Interviewer: The target is an FHA domain-containing protein from Bradyrhizobium: MIKHSTDGLLFFEGREIRIAAYSVSRTHAQIHAEGMGLLPIEFYITFDGFLTVAKSRLVWRWEDDISVIFERWLDIRQRLVIEDRAGFSRTDF

The starting binder is a nanobody, numbered sequentially along its chain: QVQLQESGGGLVQAGDSLRLSCAASGRTFSTARTGWFRQAPGKEREFVAGISSRDGITHYADFVKGRFTISRDNVKNTVYLQMNSLKPEDTAVYYCAAKLYDSNGRLVYDELYWGQGTQVTVSS

Here is the predicted structure of the unmutated complex.
């Protein structure tokens, strides 16, 4: 079996859901995950164990599959340093 | 190799009906989950309707509920989208998508397979 996905976590309000993401880009991903339940319109996704986190918005959902937009990428461990330095708080990754 | 082929798109007037077809080639998908999506210029692709092969359970996006019907013909291994009472805002490229299963009923991949799309244009 050939797997074409990246493992990650989707989280909001104290819940964490293991996800498989495919077709991942800087701005979009398609995601498969079982057991998601009800999702808010906005949530967070990380692919690297919370080193970077994407604030994400739900685009569509079909059963266990969703498409998301990544609205903003956050570097959790370096955010305070980046935000203190001259007011450039956006990421241009 | 598997390909999904949409057909049945075209130019129609508001209020008309149209039936789209999605056929898989190269493999038998009697246990596939199949859905329809659409994308208008400058907009994100959006879910329209889906059907589960196991239970025949259907799901519709709120904007099309009551006007569109998804169905499956197991003999032809084809999924249809019957679109009634078409409106100009239904104008879009319509895509077929499927989750593919092997002969043991297991997912082949986590990702959806996509067709090439068929244009539907509804004039006022």
């Amino acid at each position: 079996m050939i797997k074409h996905s990246t493992d990650g976590l989707l989280f909001f309000e104290g819940r964490e859901i293991r996800i498989a993401a495919y077709s991942v880009s800087r701005t979009h991903a398609q995601i498969h995950a079982e057991g998601m339940g009800l999702l808010p319109i906005e949530f967070y996704i990380t692919f690297d164990g919370f080193l970077t986190v994407a604030k994400s918005r739900l685009v569509w959902r079909w059963e266990d599959d969703i498409s998301v937009i990544f609205e903003r990428w956050l570097d959790i461990r370096q955010r305070l340093v980046i935000e203190d330095r001259a007011g450039f708080s956006r990421t241009d990754f | 190799q598997v390909q999904l082929q949409e057909s049945g798109g075209g130019l129609v007037q508001a209020g008309d009906s149209l039936r789209l077809s999605c056929a898989a080639s190269g493999r038998t998908f009697s246990t596939a989950r199949t859905g329809w999506f659409r994308q208008a210029p400058g907009k994100e692709r959006e879910f329209v309707a889906g059907i589960s092969s196991r239970d025949g359970i259907t799901h519709y996006a709120d904007f099309v509920k009551g006007r569109f019907t998804i169905s499956r013909d197991n003999v032809k291994n084809t999924v249809y989208l019957q679109m009634n009472s078409l409106k100009p805002e239904d104008t879009a490229v319509y895509y077929c998508a499927a989750k593919l299963y092997d002969s043991n009923g297991r997912l082949v991949y986590d990702e959806l397979y996509w067709g090439q799309g068929t244009q539907v244009t509804v004039s006022s």

Every structure and binding effect discussed here is a computational prediction, not a measurement.

Which label fits T34->Y in the binder's CDR1: beneficial, detrimental or neutral?

Designer: Neutral, by prediction. Threonine only grazes the target's W62, and so does tyrosine. Elsewhere, binder H59 gains contact with target E63 and binder K99 with W62, while K99 loses its hydrogen bond to target H32 and binder W114 its packing on target W60. These shifts may cancel out. The starting design remains the running best.

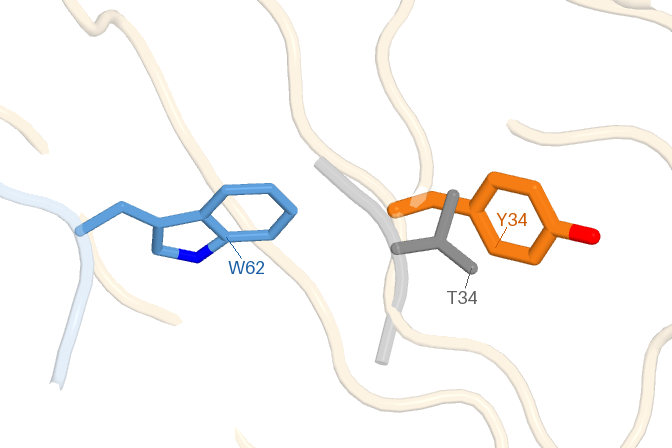
T34->Y beside target W62, with the old side chain gray, the new one orange and target residues blue. These views use one predicted model apiece and draw its polar contacts as dashes; some don't hold up in repeat predictions, and the text doesn't count them.

Interviewer: Will G35->T, next door, let the binder engage the target more strongly?

Designer: No, far less strongly in the model. Glycine lies at the edge of target W62, and the threonine variant has no reliable placement on the target. Since glycine lacks a side chain, I infer that there is little room for one here.

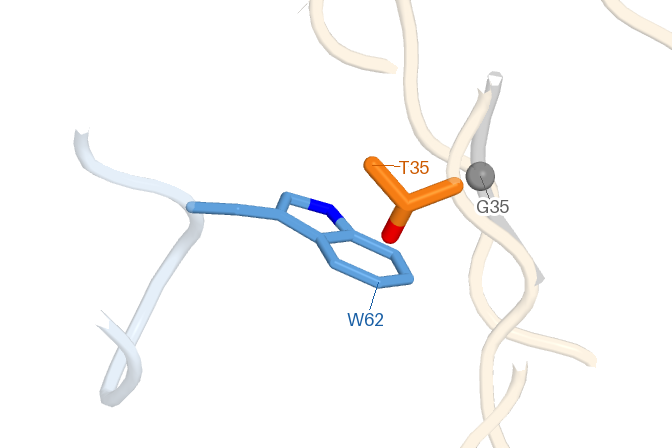
G35->T overlaid on the earlier pose, near target W62.

Interviewer: Does L112->P in CDR3 strengthen the binder's hold?

Designer: No, predicted binding gets much weaker. Leucine rests against target W60 and W62, a good hydrophobic match for two large aromatic rings. With proline, no convincing complex emerges. Proline has less reach and restricts the backbone, and either could matter.

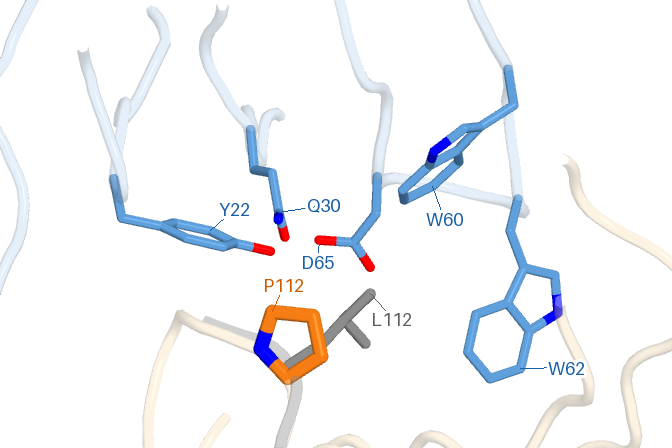
L112->P on the earlier pose, with target Y22, Q30, W60, W62 and D65.

Interviewer: Do V108->W and D110->Y, together in CDR3, compromise recognition of the target?

Designer: No, predicted recognition is about the same, and neither is kept. V108 has no steady contact, and tryptophan only brushes target I2. D110 lies against target Y22 and H32, with a backbone hydrogen bond to Y22, whereas tyrosine keeps just the Y22 packing. The extra aromatic surface brings no net gain in this pairing.

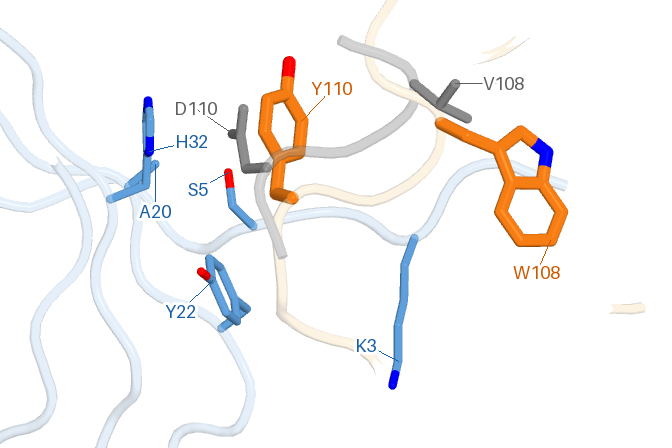
V108->W and D110->Y with target K3, S5, A20, Y22 and H32.

Interviewer: Would K99->Y in CDR3 be a step backward?

Designer: Yes, computed binding worsens sharply. Lysine donates a hydrogen bond to target H32 and forms a salt bridge with target D65. Tyrosine has no positive charge to offer that aspartate, which may be why the variant finds no dependable binding position.

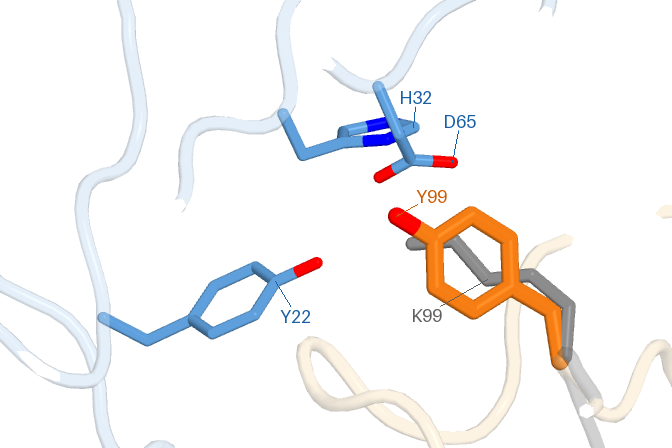
K99->Y on the earlier pose, with target Y22, H32 and D65.

Interviewer: In the model, does combining G50->P in CDR2 with Y109->P in CDR3 tighten or loosen the complex?

Designer: It loosens the modelled complex greatly. G50 skims target W62 and Y109 leans on target I2, but the double variant cannot be placed with confidence. Either proline could distort the backbone, and their effects cannot be separated here.

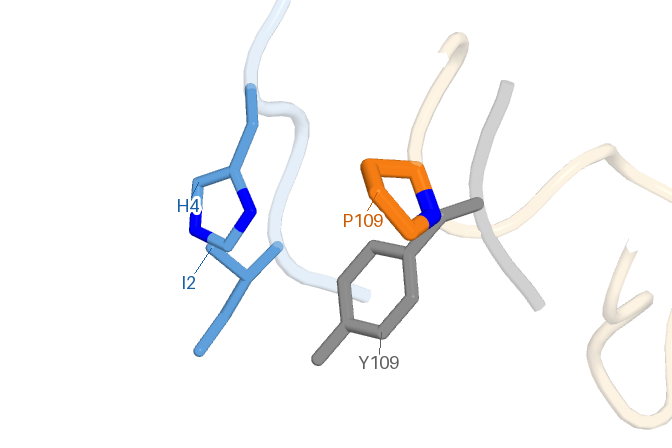
Y109->P on the earlier pose, near target I2 and H4.

Interviewer: Is D110->S on its own beneficial, detrimental or neutral?

Designer: Beneficial, by a large predicted margin, and it becomes the running best. The aspartate's packing and backbone hydrogen bond give way to light contact between serine and target Y22, H32 and D65, while binder L107 settles against H32. A smaller side chain may let the loop sit better, and removing a negative charge near D65 may also help.

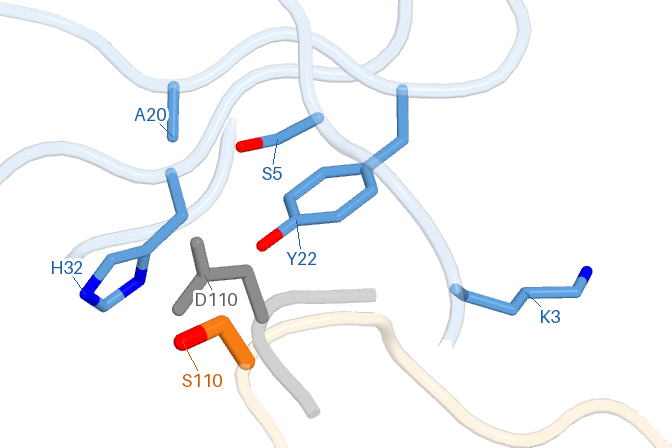
D110->S with target K3, S5, A20, Y22 and H32.

Interviewer: From there, will S110->N let the binder engage more strongly?

Designer: No, less strongly by prediction, so serine stays. Asparagine restores the packing and backbone hydrogen bond with target Y22, so those contacts alone do not explain the outcome. Because asparagine is neutral and about as large as aspartate, size or shape probably matters here, beyond any effect of charge.

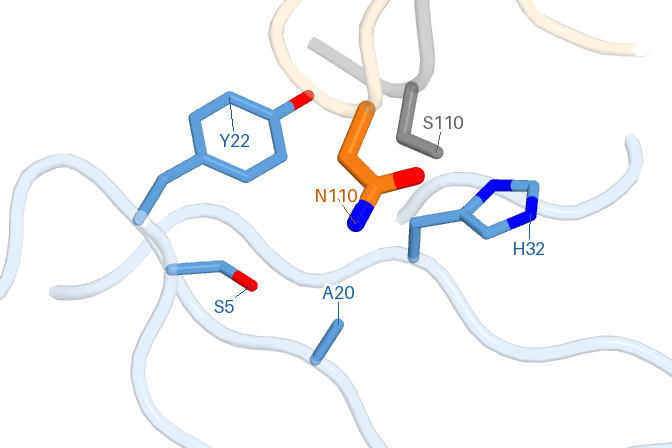
S110->N with target S5, A20, Y22 and H32.

Interviewer: Does L112->N strengthen how the binder holds on?

Designer: No, its predicted hold is far weaker. In the running best, leucine contacts target W60, W62 and D65, and with asparagine there is no trustworthy bound arrangement. A short polar amide is probably a poor cover for the two tryptophans.

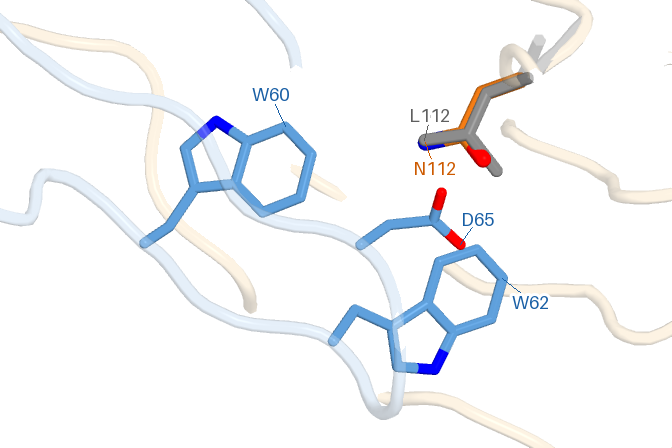
L112->N on the earlier pose, with target W60, W62 and D65.

Interviewer: Does K99->G compromise recognition?

Designer: Yes, severely in the prediction. Glycine removes the side chain that bonds to target H32 and pairs with target D65, and the binder's placement becomes uncertain. Both a bulky replacement and a minimal one fare badly, which suggests that lysine's charge and reach are what count.

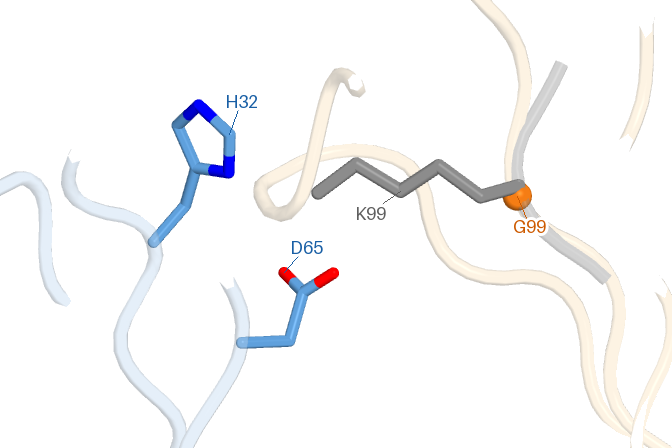
K99->G on the earlier pose, with target H32 and D65.

Interviewer: Would E111->D in CDR3 set the binder back?

Designer: Yes, modelled binding worsens a great deal. Glutamate lies against target K3 and Y22 and forms a salt bridge with K3, while aspartate keeps only the Y22 contact. Binder L112 also loses contact with target D65, and binder W114 its hydrogen bond to target Q30. The charge is the same, so shortening the side chain by one carbon seems enough to unsettle this stretch.

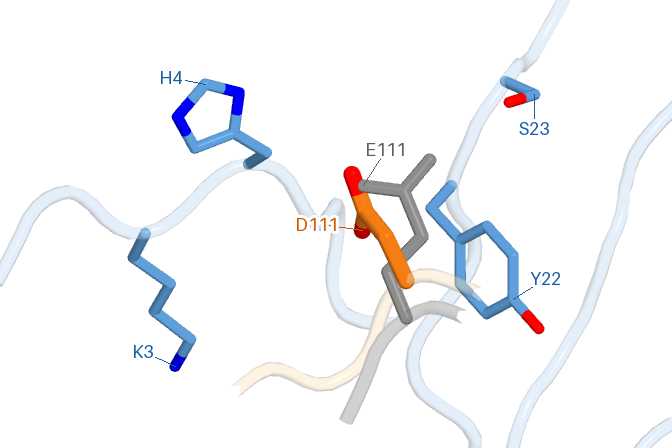
E111->D with target K3, H4, Y22 and S23.

Interviewer: Does G35->V tighten or loosen the modelled complex?

Designer: It loosens it markedly. Glycine sits just within reach of target W62, and valine leaves no credible complex to inspect. Valine is shaped like threonine but nonpolar, so the shared problem looks more like bulk than polarity.

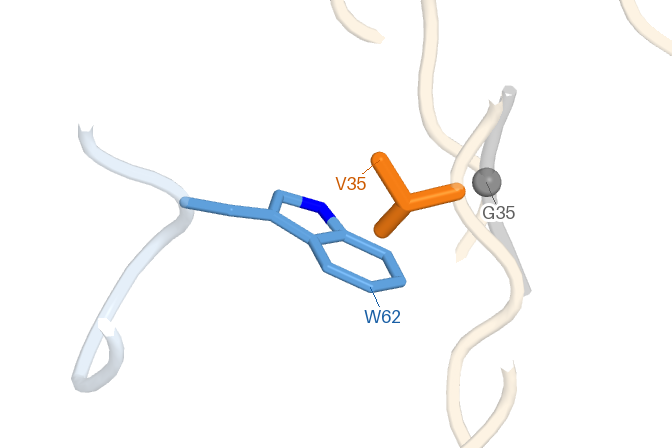
G35->V on the earlier pose, near target W62.

Interviewer: How would you label A97->P, at the base of CDR3?

Designer: Detrimental, and strongly so in the prediction. Alanine lightly touches target W62, and the proline variant has no well-defined position on the target. Proline cannot donate a backbone hydrogen bond, so it may disturb the strand leading into CDR3.

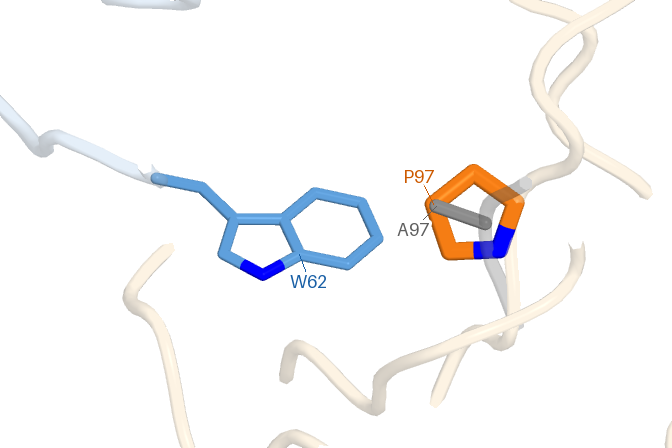
A97->P on the earlier pose, near target W62.

Interviewer: Will Y109->T make the binder engage more strongly?

Designer: No, it is expected to engage less strongly. In the running best, tyrosine rests on target K3, which threonine hardly reaches. The hydrogen bond from binder W114 to target Q30 also disappears. Either loss could contribute, so this does not establish that the ring itself is needed.

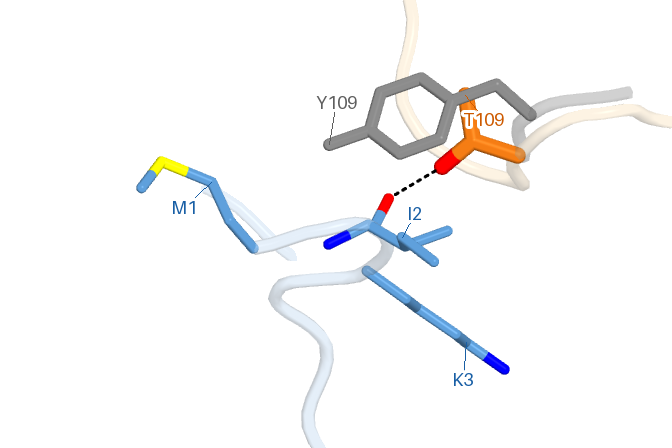
Y109->T with target M1, I2 and K3.

Interviewer: Does G35->S strengthen the binder's grip?

Designer: No, predicted binding is much weaker. Even serine, in place of the glycine bordering target W62, leaves the complex unresolved. Taken with threonine and valine, this suggests a need for either the empty space or the backbone freedom that glycine provides.

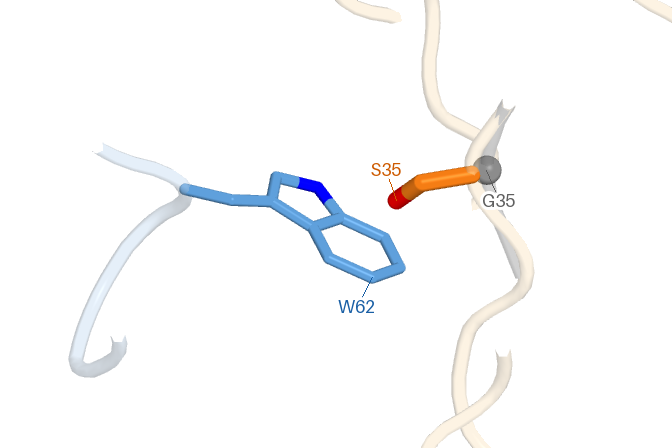
G35->S on the earlier pose, near target W62.

Interviewer: Do Y109->R and S110->V together compromise recognition?

Designer: No, predicted recognition improves, and both enter the running best. Arginine gives up tyrosine's contact with target K3 and finds no steady partner. Valine packs against target H32, which serine only brushes. A compact nonpolar group may suit that ring, but neither substitution appears alone, so the credit belongs to the pair.

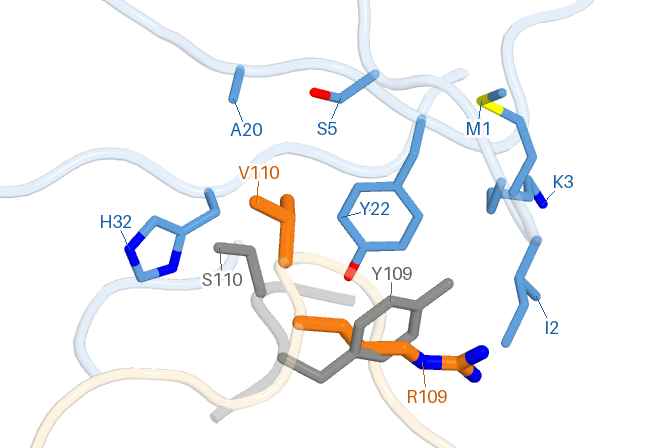
Y109->R and S110->V with target residues including K3, Y22 and H32.

Interviewer: Would F29->L in CDR1 be a step backward?

Designer: No, it is a predicted step forward and joins the running best. Neither phenylalanine nor leucine makes steady contact with the target, so direct contacts do not explain the gain. Binder S52 in CDR2 does acquire a hydrogen bond to target E63, perhaps through a small rearrangement of the loops.

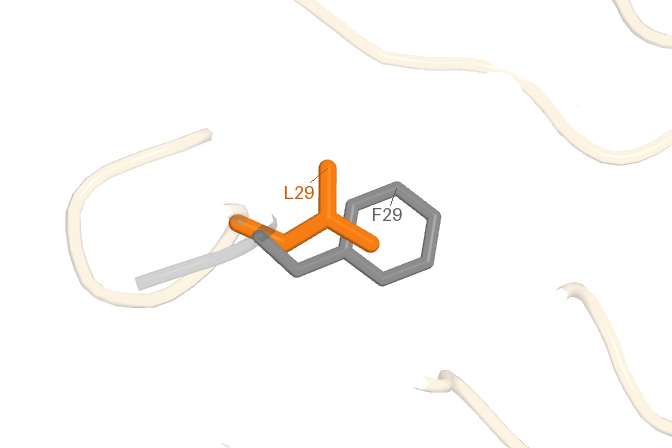
F29->L, with no target residue close enough to be drawn.

Interviewer: In the model, does L112->Q tighten or loosen the complex?

Designer: It loosens the modelled complex greatly. Leucine now makes a backbone hydrogen bond to target Y22 as well as lying against W60, W62 and D65. Glutamine yields no reliable arrangement despite being longer than asparagine. With proline also faring badly, I infer that both leucine's hydrophobicity and its shape matter.

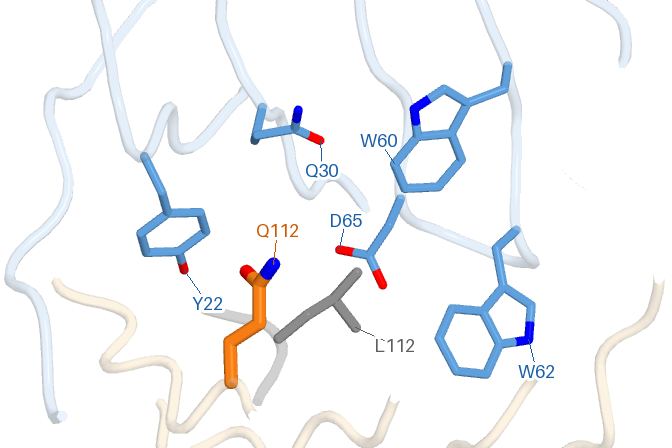
L112->Q with target Y22, Q30, W60, W62 and D65.

Interviewer: Is E111->R beneficial, detrimental or neutral?

Designer: Detrimental, by a wide predicted margin. Glutamate rests against target Y22, and with arginine the binder cannot be positioned confidently. Reversing the charge near target K3 may be unfavorable, although the earlier salt bridge is absent from this running best. Since aspartate also does poorly, fit probably matters too.

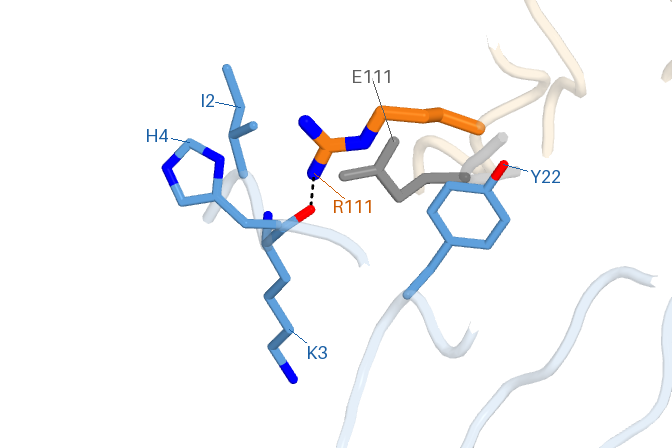
E111->R with target I2, K3, H4 and Y22.

Interviewer: Which design comes out best overall?

Designer: The one carrying F29->L, Y109->R and D110->V, the last reached by way of serine. It is predicted to bind far better than the starting design, and its interface is modelled with confidence.

Its sequence is: QVQLQESGGGLVQAGDSLRLSCAASGRTLSTARTGWFRQAPGKEREFVAGISSRDGITHYADFVKGRFTISRDNVKNTVYLQMNSLKPEDTAVYYCAAKLYDSNGRLVRVELYWGQGTQVTVSS

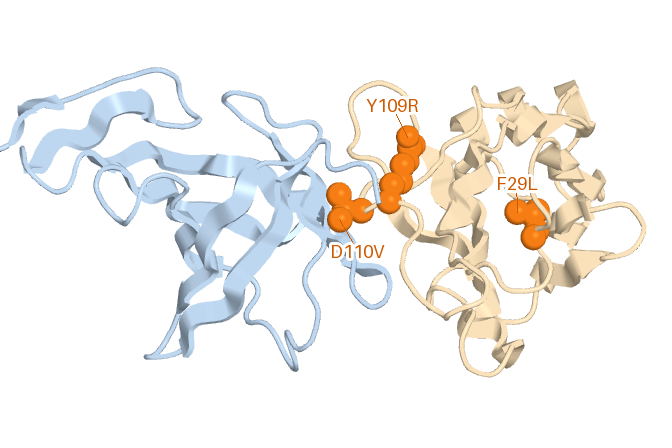
The whole final complex, with the target pale blue, the binder pale orange and the side chains that differ from the start as orange spheres.

Interviewer: What does this target want from a binder?

Designer: The predictions favor a hydrophobic cover over the target's strand residues W60 and W62. Binder F37 and L112 contact both, F47 and A97 meet W62, and W114 meets W60. Leucine at 112 has the clearest support, while the roles of the framework aromatics rest on modelled contacts alone.

Around that patch, the predictions favor matched polar partners. Binder K99 pairs with target D65 and bonds to H32, and binder R33 forms salt bridges with target E63 and D65. Binder E44, S52 and W114 make hydrogen bonds to target H28, E63 and Q30, respectively. Glutamate is preferred at binder position 111, against target Y22.

Near target H32, where binder L107 also packs, they favor a compact, uncharged residue at 110: serine, or valine together with arginine at 109. Leucine at 29 appears to help indirectly. They disfavor adding a side chain at G35, putting proline at 97 or 112 or at 50 and 109 together, placing a polar amide at 112 or threonine at 109, removing the charge of K99, and shortening E111 or reversing its charge.